Designing a minibinder for a Paenibacillus YopX family protein

The target is a YopX family protein from Paenibacillus.

Target sequence: MSREYKFRAWDGTEMYTPILADGKIYRCGRDFEDGNDAPHDNLMQYTGLKDKMGTGIYEGDILKVPDLYETPENTSMTYHNEIIRFSNCAFRLGNQLLCDYAEYVADECEVIGSKYTHPHLLKEGEGCSI

Starting binder sequence: GRPLLPDALSRALGSVPASDIPRRIEILEEAIRALPDHPELRDLARRALADLRATGDHESFRRLRRSYRGEDRRLQAENQ

Folding the sequences together gives this model.
């Protein structure tokens, strides 16, 4: 799979697009010119995938994911939340490899926030209660 | 319980694009053969195959894919 390499970063308050140079990251052009680099620990990789709305999916994003339709009688669509992680050299949708579900995500899932901007959504990641 | 679902079908269902109808048909034929212990999923696969052949409509394929992933997650959770 060919993918575009780009990053998103969190400065403690807002998301920003970092400038990457010489093994460092910078919040903006002025910081780059001044040699004022930013910490690396809030850097998020672009996965190379987009959600059903065309929104680019990054590490740390929270996706709204449709629940299972189990029978012909159950036609109601419900949803739960899953986070995009990077671990063991791979992007993951919850506990599963993202690459195994690339078309599922593109067809049926929607980015609704990130672990930095919407941390409360991770506690609300369940679908229908029954 | 029921046996685990084949990993190869999970990958195929979740990663094959809608533009590749011949490949989706192949995956559905394999699903019908490979899921004797999961009759609900096999029935969904038969419906998806019929719809793709008749009209090229992908909604029943999407329903199968949702149901397959949901069942796969449930079965894996039971093994933990």

All structures and outcomes here are computed predictions, and none has been tested experimentally.

Q: What happens when the binder has alanine in place of Arg24 (helix 2), with lysine in place of Arg69 and phenylalanine in place of Arg73 (both helix 4)?

A: The variant is predicted to bind far worse, with no reliable placement on the target. The original arginines form salt bridges, Arg24 with target Asp107 and the others with target Glu82. Losing charge pairing may matter, though no single edit can be blamed. The starting sequence remains the working design.

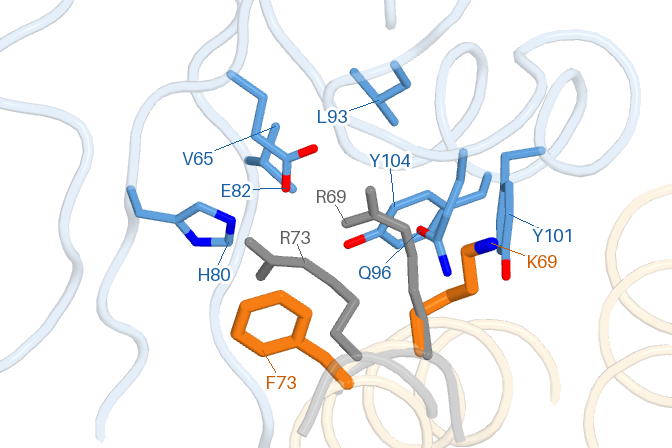
Binder Lys69 and Phe73 overlaid on the earlier pose near target His80, Glu82 and Tyr101, with old side chains gray, new ones orange and target residues blue. Only one of the repeated predictions is pictured each time, with dashes for its possible hydrogen bonds; the description keeps to bonds found in a majority of the models.

Q: How does glutamine in place of Arg66, in helix 4, fare?

A: It is computed to be strongly unfavorable and is dropped. Arginine lies against target Pro66, Tyr69 and Met77 and pairs with Glu108. The shorter, neutral glutamine touches target Pro66, Tyr69 and Tyr104 but loses Met77 and the salt bridge. Binder Arg62 pairs with Glu108 instead, apparently without making up the loss.

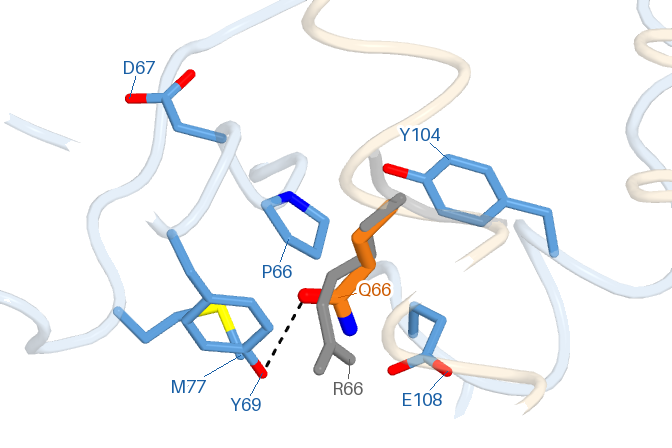
Glutamine in place of binder Arg66, near target Pro66, Met77 and Glu108.

Q: What about methionine in place of Gly14 (helix 1), asparagine in place of Arg24 and lysine in place of Arg66?

A: This variant underperforms badly in silico, and its position is uncertain. Binder Gly14 normally makes backbone hydrogen bonds with target Ala102, Glu103 and Tyr104, a close approach that methionine could obstruct. Lysine keeps the charge at position 66, but its own effect is hidden.

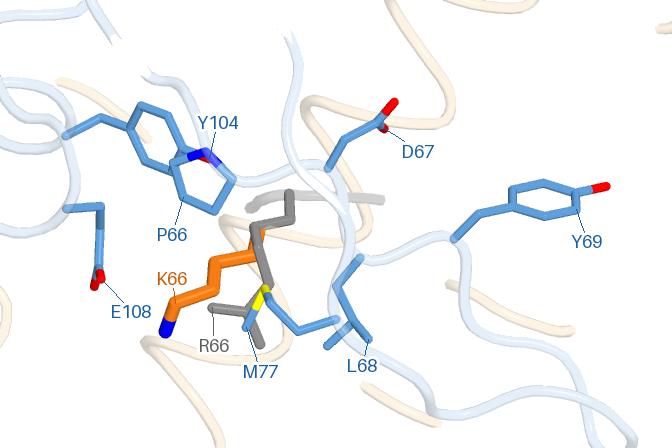
Lysine in place of binder Arg66, near target Pro66, Met77 and Glu108.

Q: And alanine in place of Gly14, alone?

A: The result is a much poorer predicted binder, with no dependable pose. An added methyl group is enough, suggesting that the backbone contact leaves no room for a side chain or needs a conformation that glycine adopts most easily. Glycine stays.

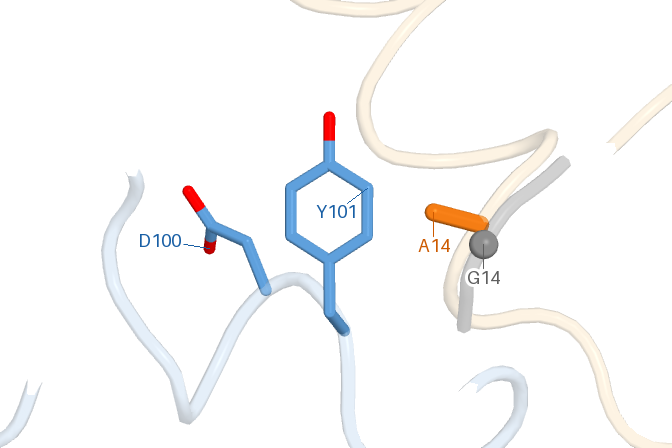
Alanine in place of binder Gly14, beside target Asp100 and Tyr101.

Q: What follows from alanine in place of Val16 and lysine in place of Pro17, both in a loop, plus asparagine in place of Ser67 in helix 4?

A: The variant is predicted to bind better and becomes the working design. Ala16, like valine, only grazes target Glu103, while Lys17 keeps proline's contact and brings a positive charge near that acid. Asn67 rests against target Tyr69, whereas serine only brushed Leu68. Binder Ser15 gains a backbone hydrogen bond with target Asp100, although Gly14 loses its bond to Ala102 and Arg63 leaves Tyr69. The edits share the credit.

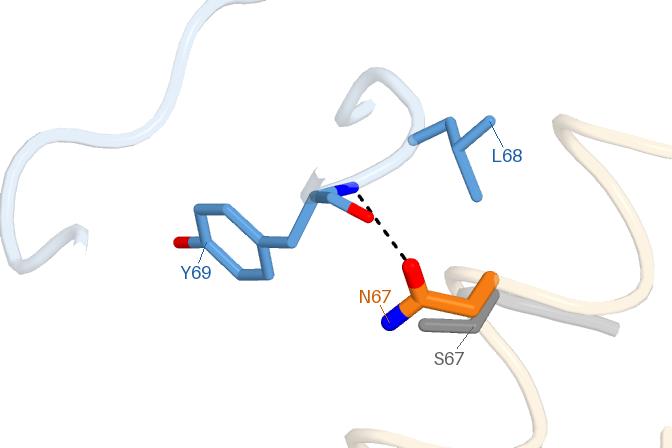
Asparagine in place of binder Ser67, near target Leu68 and Tyr69.

Q: How does the binder respond to proline in place of Gly14, leucine in place of Asn67 and isoleucine in place of Arg73?

A: It is predicted to bind much worse, with no convincing complex. Proline restricts the backbone and lacks its amide hydrogen, a likely problem at position 14. Isoleucine also cannot reproduce Arg73's hydrogen bond to target His80 or its salt bridge with Glu82.

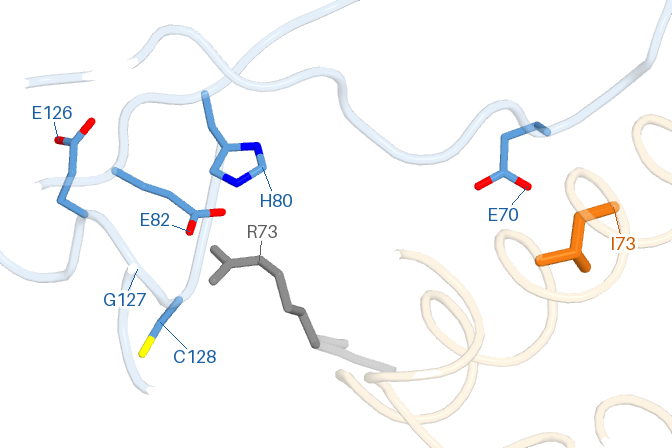
Isoleucine in place of binder Arg73, overlaid on the earlier pose near target His80 and Glu82.

Q: What if helix 4 carries leucine in place of Arg65, tyrosine in place of Arg66 and isoleucine in place of Arg73?

A: The combination is computed to be highly unfavorable and cannot be placed reliably. Binder Arg65 lies against target Tyr104 and pairs with Asp107 and Glu108. All the replacements are uncharged, which probably leaves those acids and target Glu82 short of partners.

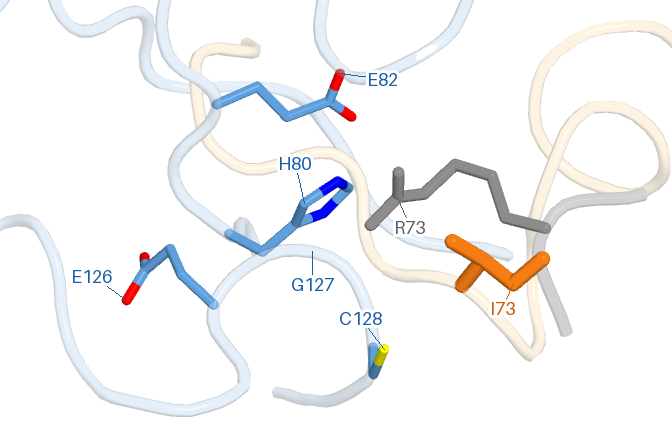
Binder Ile73, replacing arginine, overlaid on the earlier pose beside target His80 and Glu82.

Q: What comes of isoleucine in place of Gly14, glutamine in place of Arg66 and methionine in place of Arg73?

A: The variant is a far poorer predicted binder whose pose is unresolved. This fits the earlier single edits: a side chain at binder position 14 and glutamine at 66 were each costly. Methionine's contribution cannot be separated.

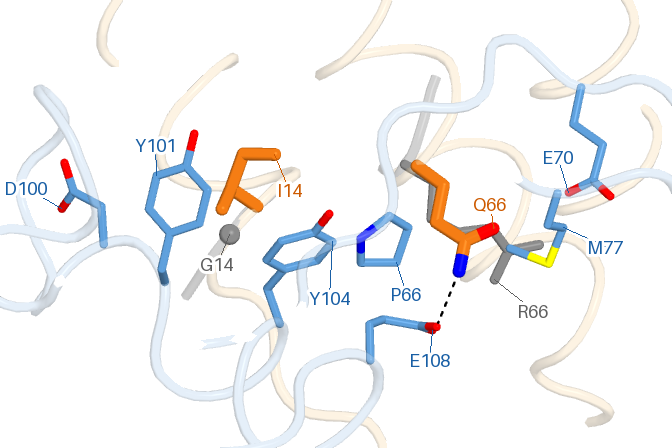
Binder Ile14 and Gln66, with target Pro66, Asp100, Tyr101 and Glu108.

Q: How about serine in place of Gly14, with phenylalanine in place of Arg63 and tyrosine in place of Arg65 in helix 4?

A: It underperforms severely in silico, leaving no trustworthy pose. Binder Arg63 has no stable target contact at this stage, so suspicion falls on crowding at position 14 and the loss of Arg65's salt bridges.

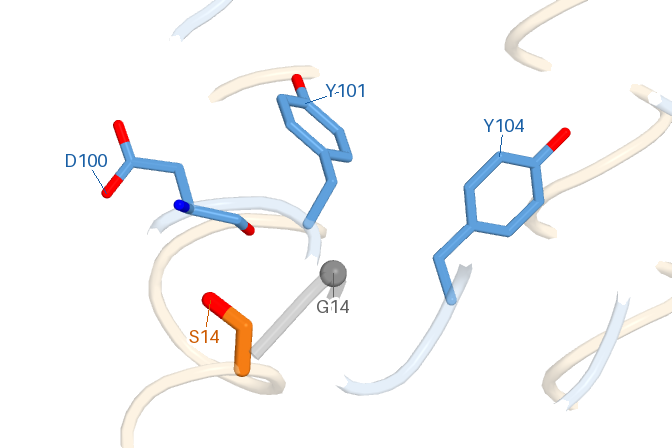
Serine in place of binder Gly14, overlaid on the earlier pose near target Asp100, Tyr101 and Tyr104.

Q: What is the effect of lysine in place of Arg65, leucine in place of Arg66 and glutamine in place of Arg73?

A: The variant is predicted to bind worse and is set aside. Lys65 keeps target Tyr104 and Asp107 but loses Glu108. Leu66 touches target Pro66, Leu68, Tyr104 and Glu108 without a salt bridge, and Gln73 hydrogen bonds to Glu82 but leaves His80. Binder Arg62 picks up Glu108, while Ser15 loses Asp100. Retaining some polar pairing may explain the milder decline.

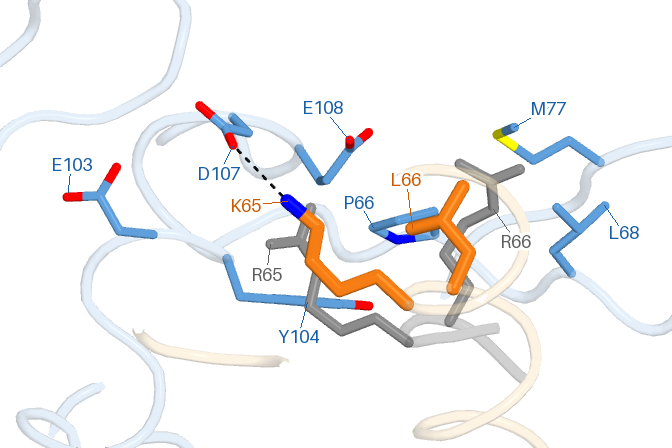
Binder Lys65 and Leu66, near target Tyr104, Asp107 and Glu108.

Q: What happens with isoleucine in place of the loop residue Ala18, leucine in place of Arg69 and phenylalanine in place of Arg73?

A: These edits are computed to be very unfavorable, and no clear pose emerges. Binder Ala18 has no regular target contact. Arg69 pairs with target Glu82, hydrogen bonds to Gln96 and lies against Tyr101 and Tyr104. Replacing it together with Arg73 removes the salt bridges to Glu82, a possible cause.

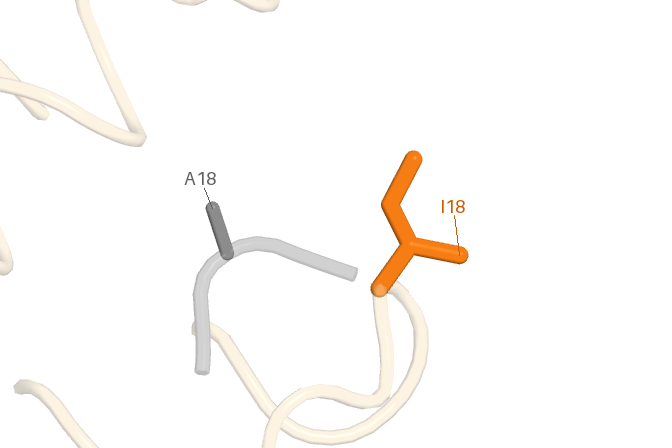
Isoleucine in place of binder Ala18, overlaid on the earlier pose, with no target residue close enough to draw.

Q: What does tyrosine in place of Arg65 do by itself?

A: It makes a much poorer predicted binder with no settled position. The ring might stack against target Tyr104, but it offers no positive charge to Asp107 and Glu108 and may be too bulky. Arginine stays.

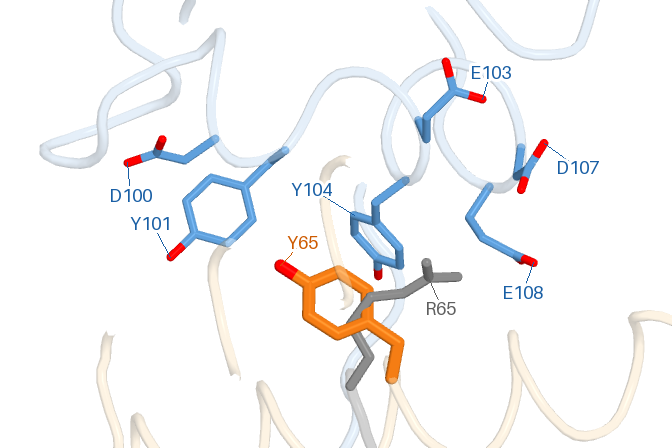
Tyrosine in place of binder Arg65, near target Tyr104, Asp107 and Glu108.

Q: What about serine in place of the N-terminal Gly1, serine in place of Asn67 and phenylalanine in place of Arg69?

A: The variant is predicted to bind far worse and lacks a credible pose. Binder Gly1 has no lasting target contact. Serine reverses the earlier edit that reached target Tyr69, and phenylalanine cannot make polar bonds to target Glu82 or Gln96. Which change matters is unclear.

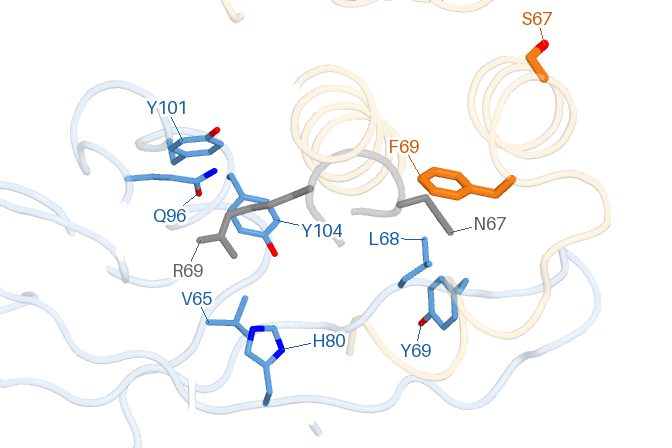
Binder Ser67 and Phe69 overlaid on the earlier pose, near target Tyr69, Tyr101 and Tyr104.

Q: How does glutamine in place of Glu71, in helix 4, fare?

A: It outperforms the working design in silico and is carried forward. Neither residue touches the target consistently, so contacts do not explain the gain. Removing a negative charge may help near an acidic surface.

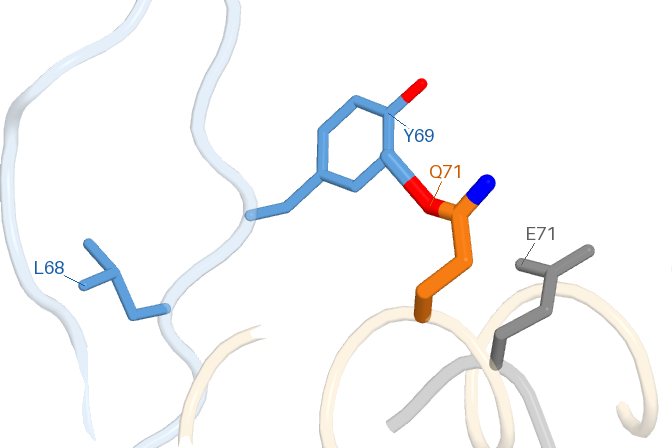
Glutamine in place of binder Glu71, with target Leu68 and Tyr69.

Q: What follows from histidine in place of Glu40 (helix 3), phenylalanine in place of Arg69 and methionine in place of Gln71?

A: The variant is a better predicted binder and becomes the working design. Glu40 only skimmed the like-charged target Glu70, whereas His40 hydrogen bonds to that residue's backbone. His40, Met71 and binder Leu41 all settle against target Tyr69. Phe69 gives up arginine's polar bonds but stays against target Tyr101 and Tyr104.

Elsewhere, binder Asn67 gains a hydrogen bond to target Glu70 and Arg73 reaches Asp67. Binder Ser10 loses its hydrogen bond to target Tyr101, Arg11 its salt bridge with Asp100, and Asn67 its contact with Leu68. Phe69 also appeared in a much poorer variant, so its value may depend on the accompanying residues.

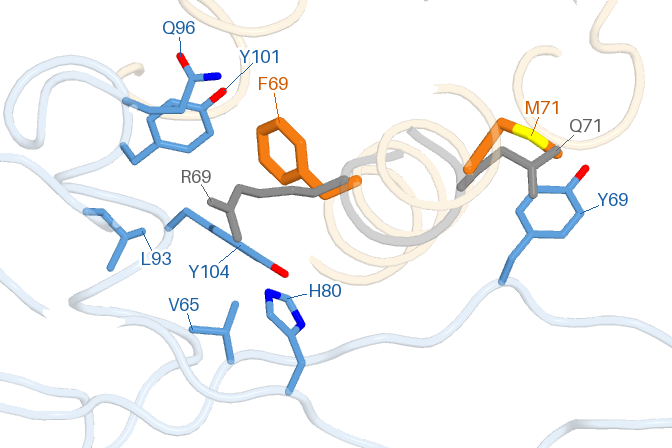
Binder Phe69 and Met71, with target Tyr69, Tyr101 and Tyr104.

Q: What results from methionine in place of His40, with asparagine in place of Arg62 and phenylalanine in place of Arg66 in helix 4?

A: The variant underperforms sharply in silico, with no reliable docking position. The edits remove the side chains that hydrogen bond to target Glu70's backbone, lean on Asp107 and pair with Glu108, respectively. Any of these losses could contribute.

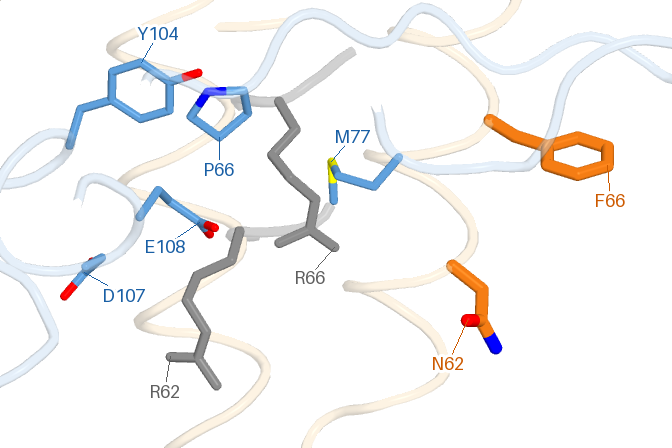
Binder Asn62 and Phe66 overlaid on the earlier pose, near target Met77, Asp107 and Glu108.

Q: And isoleucine in place of Arg11 (helix 1), histidine in place of Lys17 and aspartate in place of Phe69?

A: This variant is predicted to bind much worse and is dropped. Ile11 still touches target Asp100, and His17 touches Glu103 without the salt bridge that lysine had formed. Asp69 keeps target Tyr104 but loses Tyr101. Binder Ser10 regains its hydrogen bond to Tyr101, while Asn67 loses its bond to Glu70. The shift toward negative charge probably suits this acidic surface poorly.

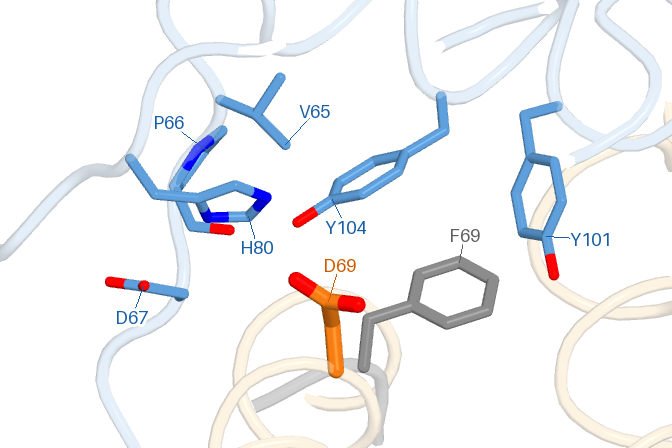
Aspartate in place of binder Phe69, near target Tyr101 and Tyr104.

The best design overall carries Ala16, Lys17, His40, Asn67, Phe69 and Met71. It is predicted to bind far better than the starting design, and its interface is modelled with confidence.

Final binder sequence: GRPLLPDALSRALGSAKASDIPRRIEILEEAIRALPDHPHLRDLARRALADLRATGDHESFRRLRRNYFGMDRRLQAENQ

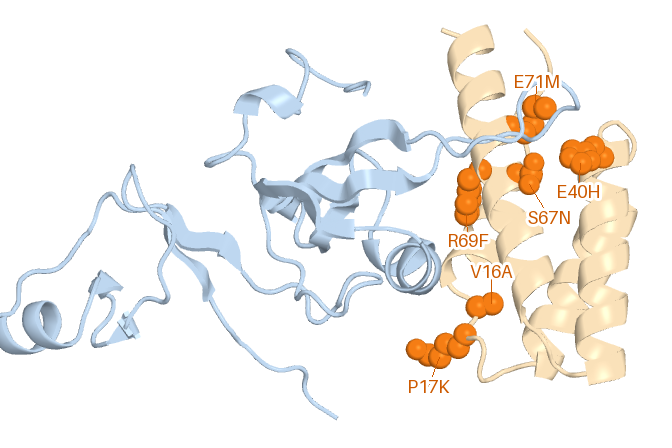
The final complex, with the target pale blue, the binder pale orange and side chains that differ from the start as orange spheres.

Q: What does this target want from a binder?

A: The predictions favor glycine at binder position 14, whose backbone, with Ser15's, hydrogen bonds to the target helix around Asp100 to Tyr104. They also favor long, positive side chains: Arg65 against target Asp107 and Glu108, and Arg66 against Glu108, Pro66 and Met77. Single edits support these choices at 14, 65 and 66.

Combined edits suggest keeping binder Arg73 for target Asp67, His80 and Glu82, Lys17 for Glu103, and the polar His40 and Asn67 for Glu70. Hydrophobic contact suits the tyrosines, with binder Leu41 and Met71 on target Tyr69 and, in this setting, Phe69 on target Tyr101 and Tyr104.

The predictions argue against any side chain at binder position 14, uncharged replacements for Arg65 or Arg66, and acidic residues at 71 and probably 69.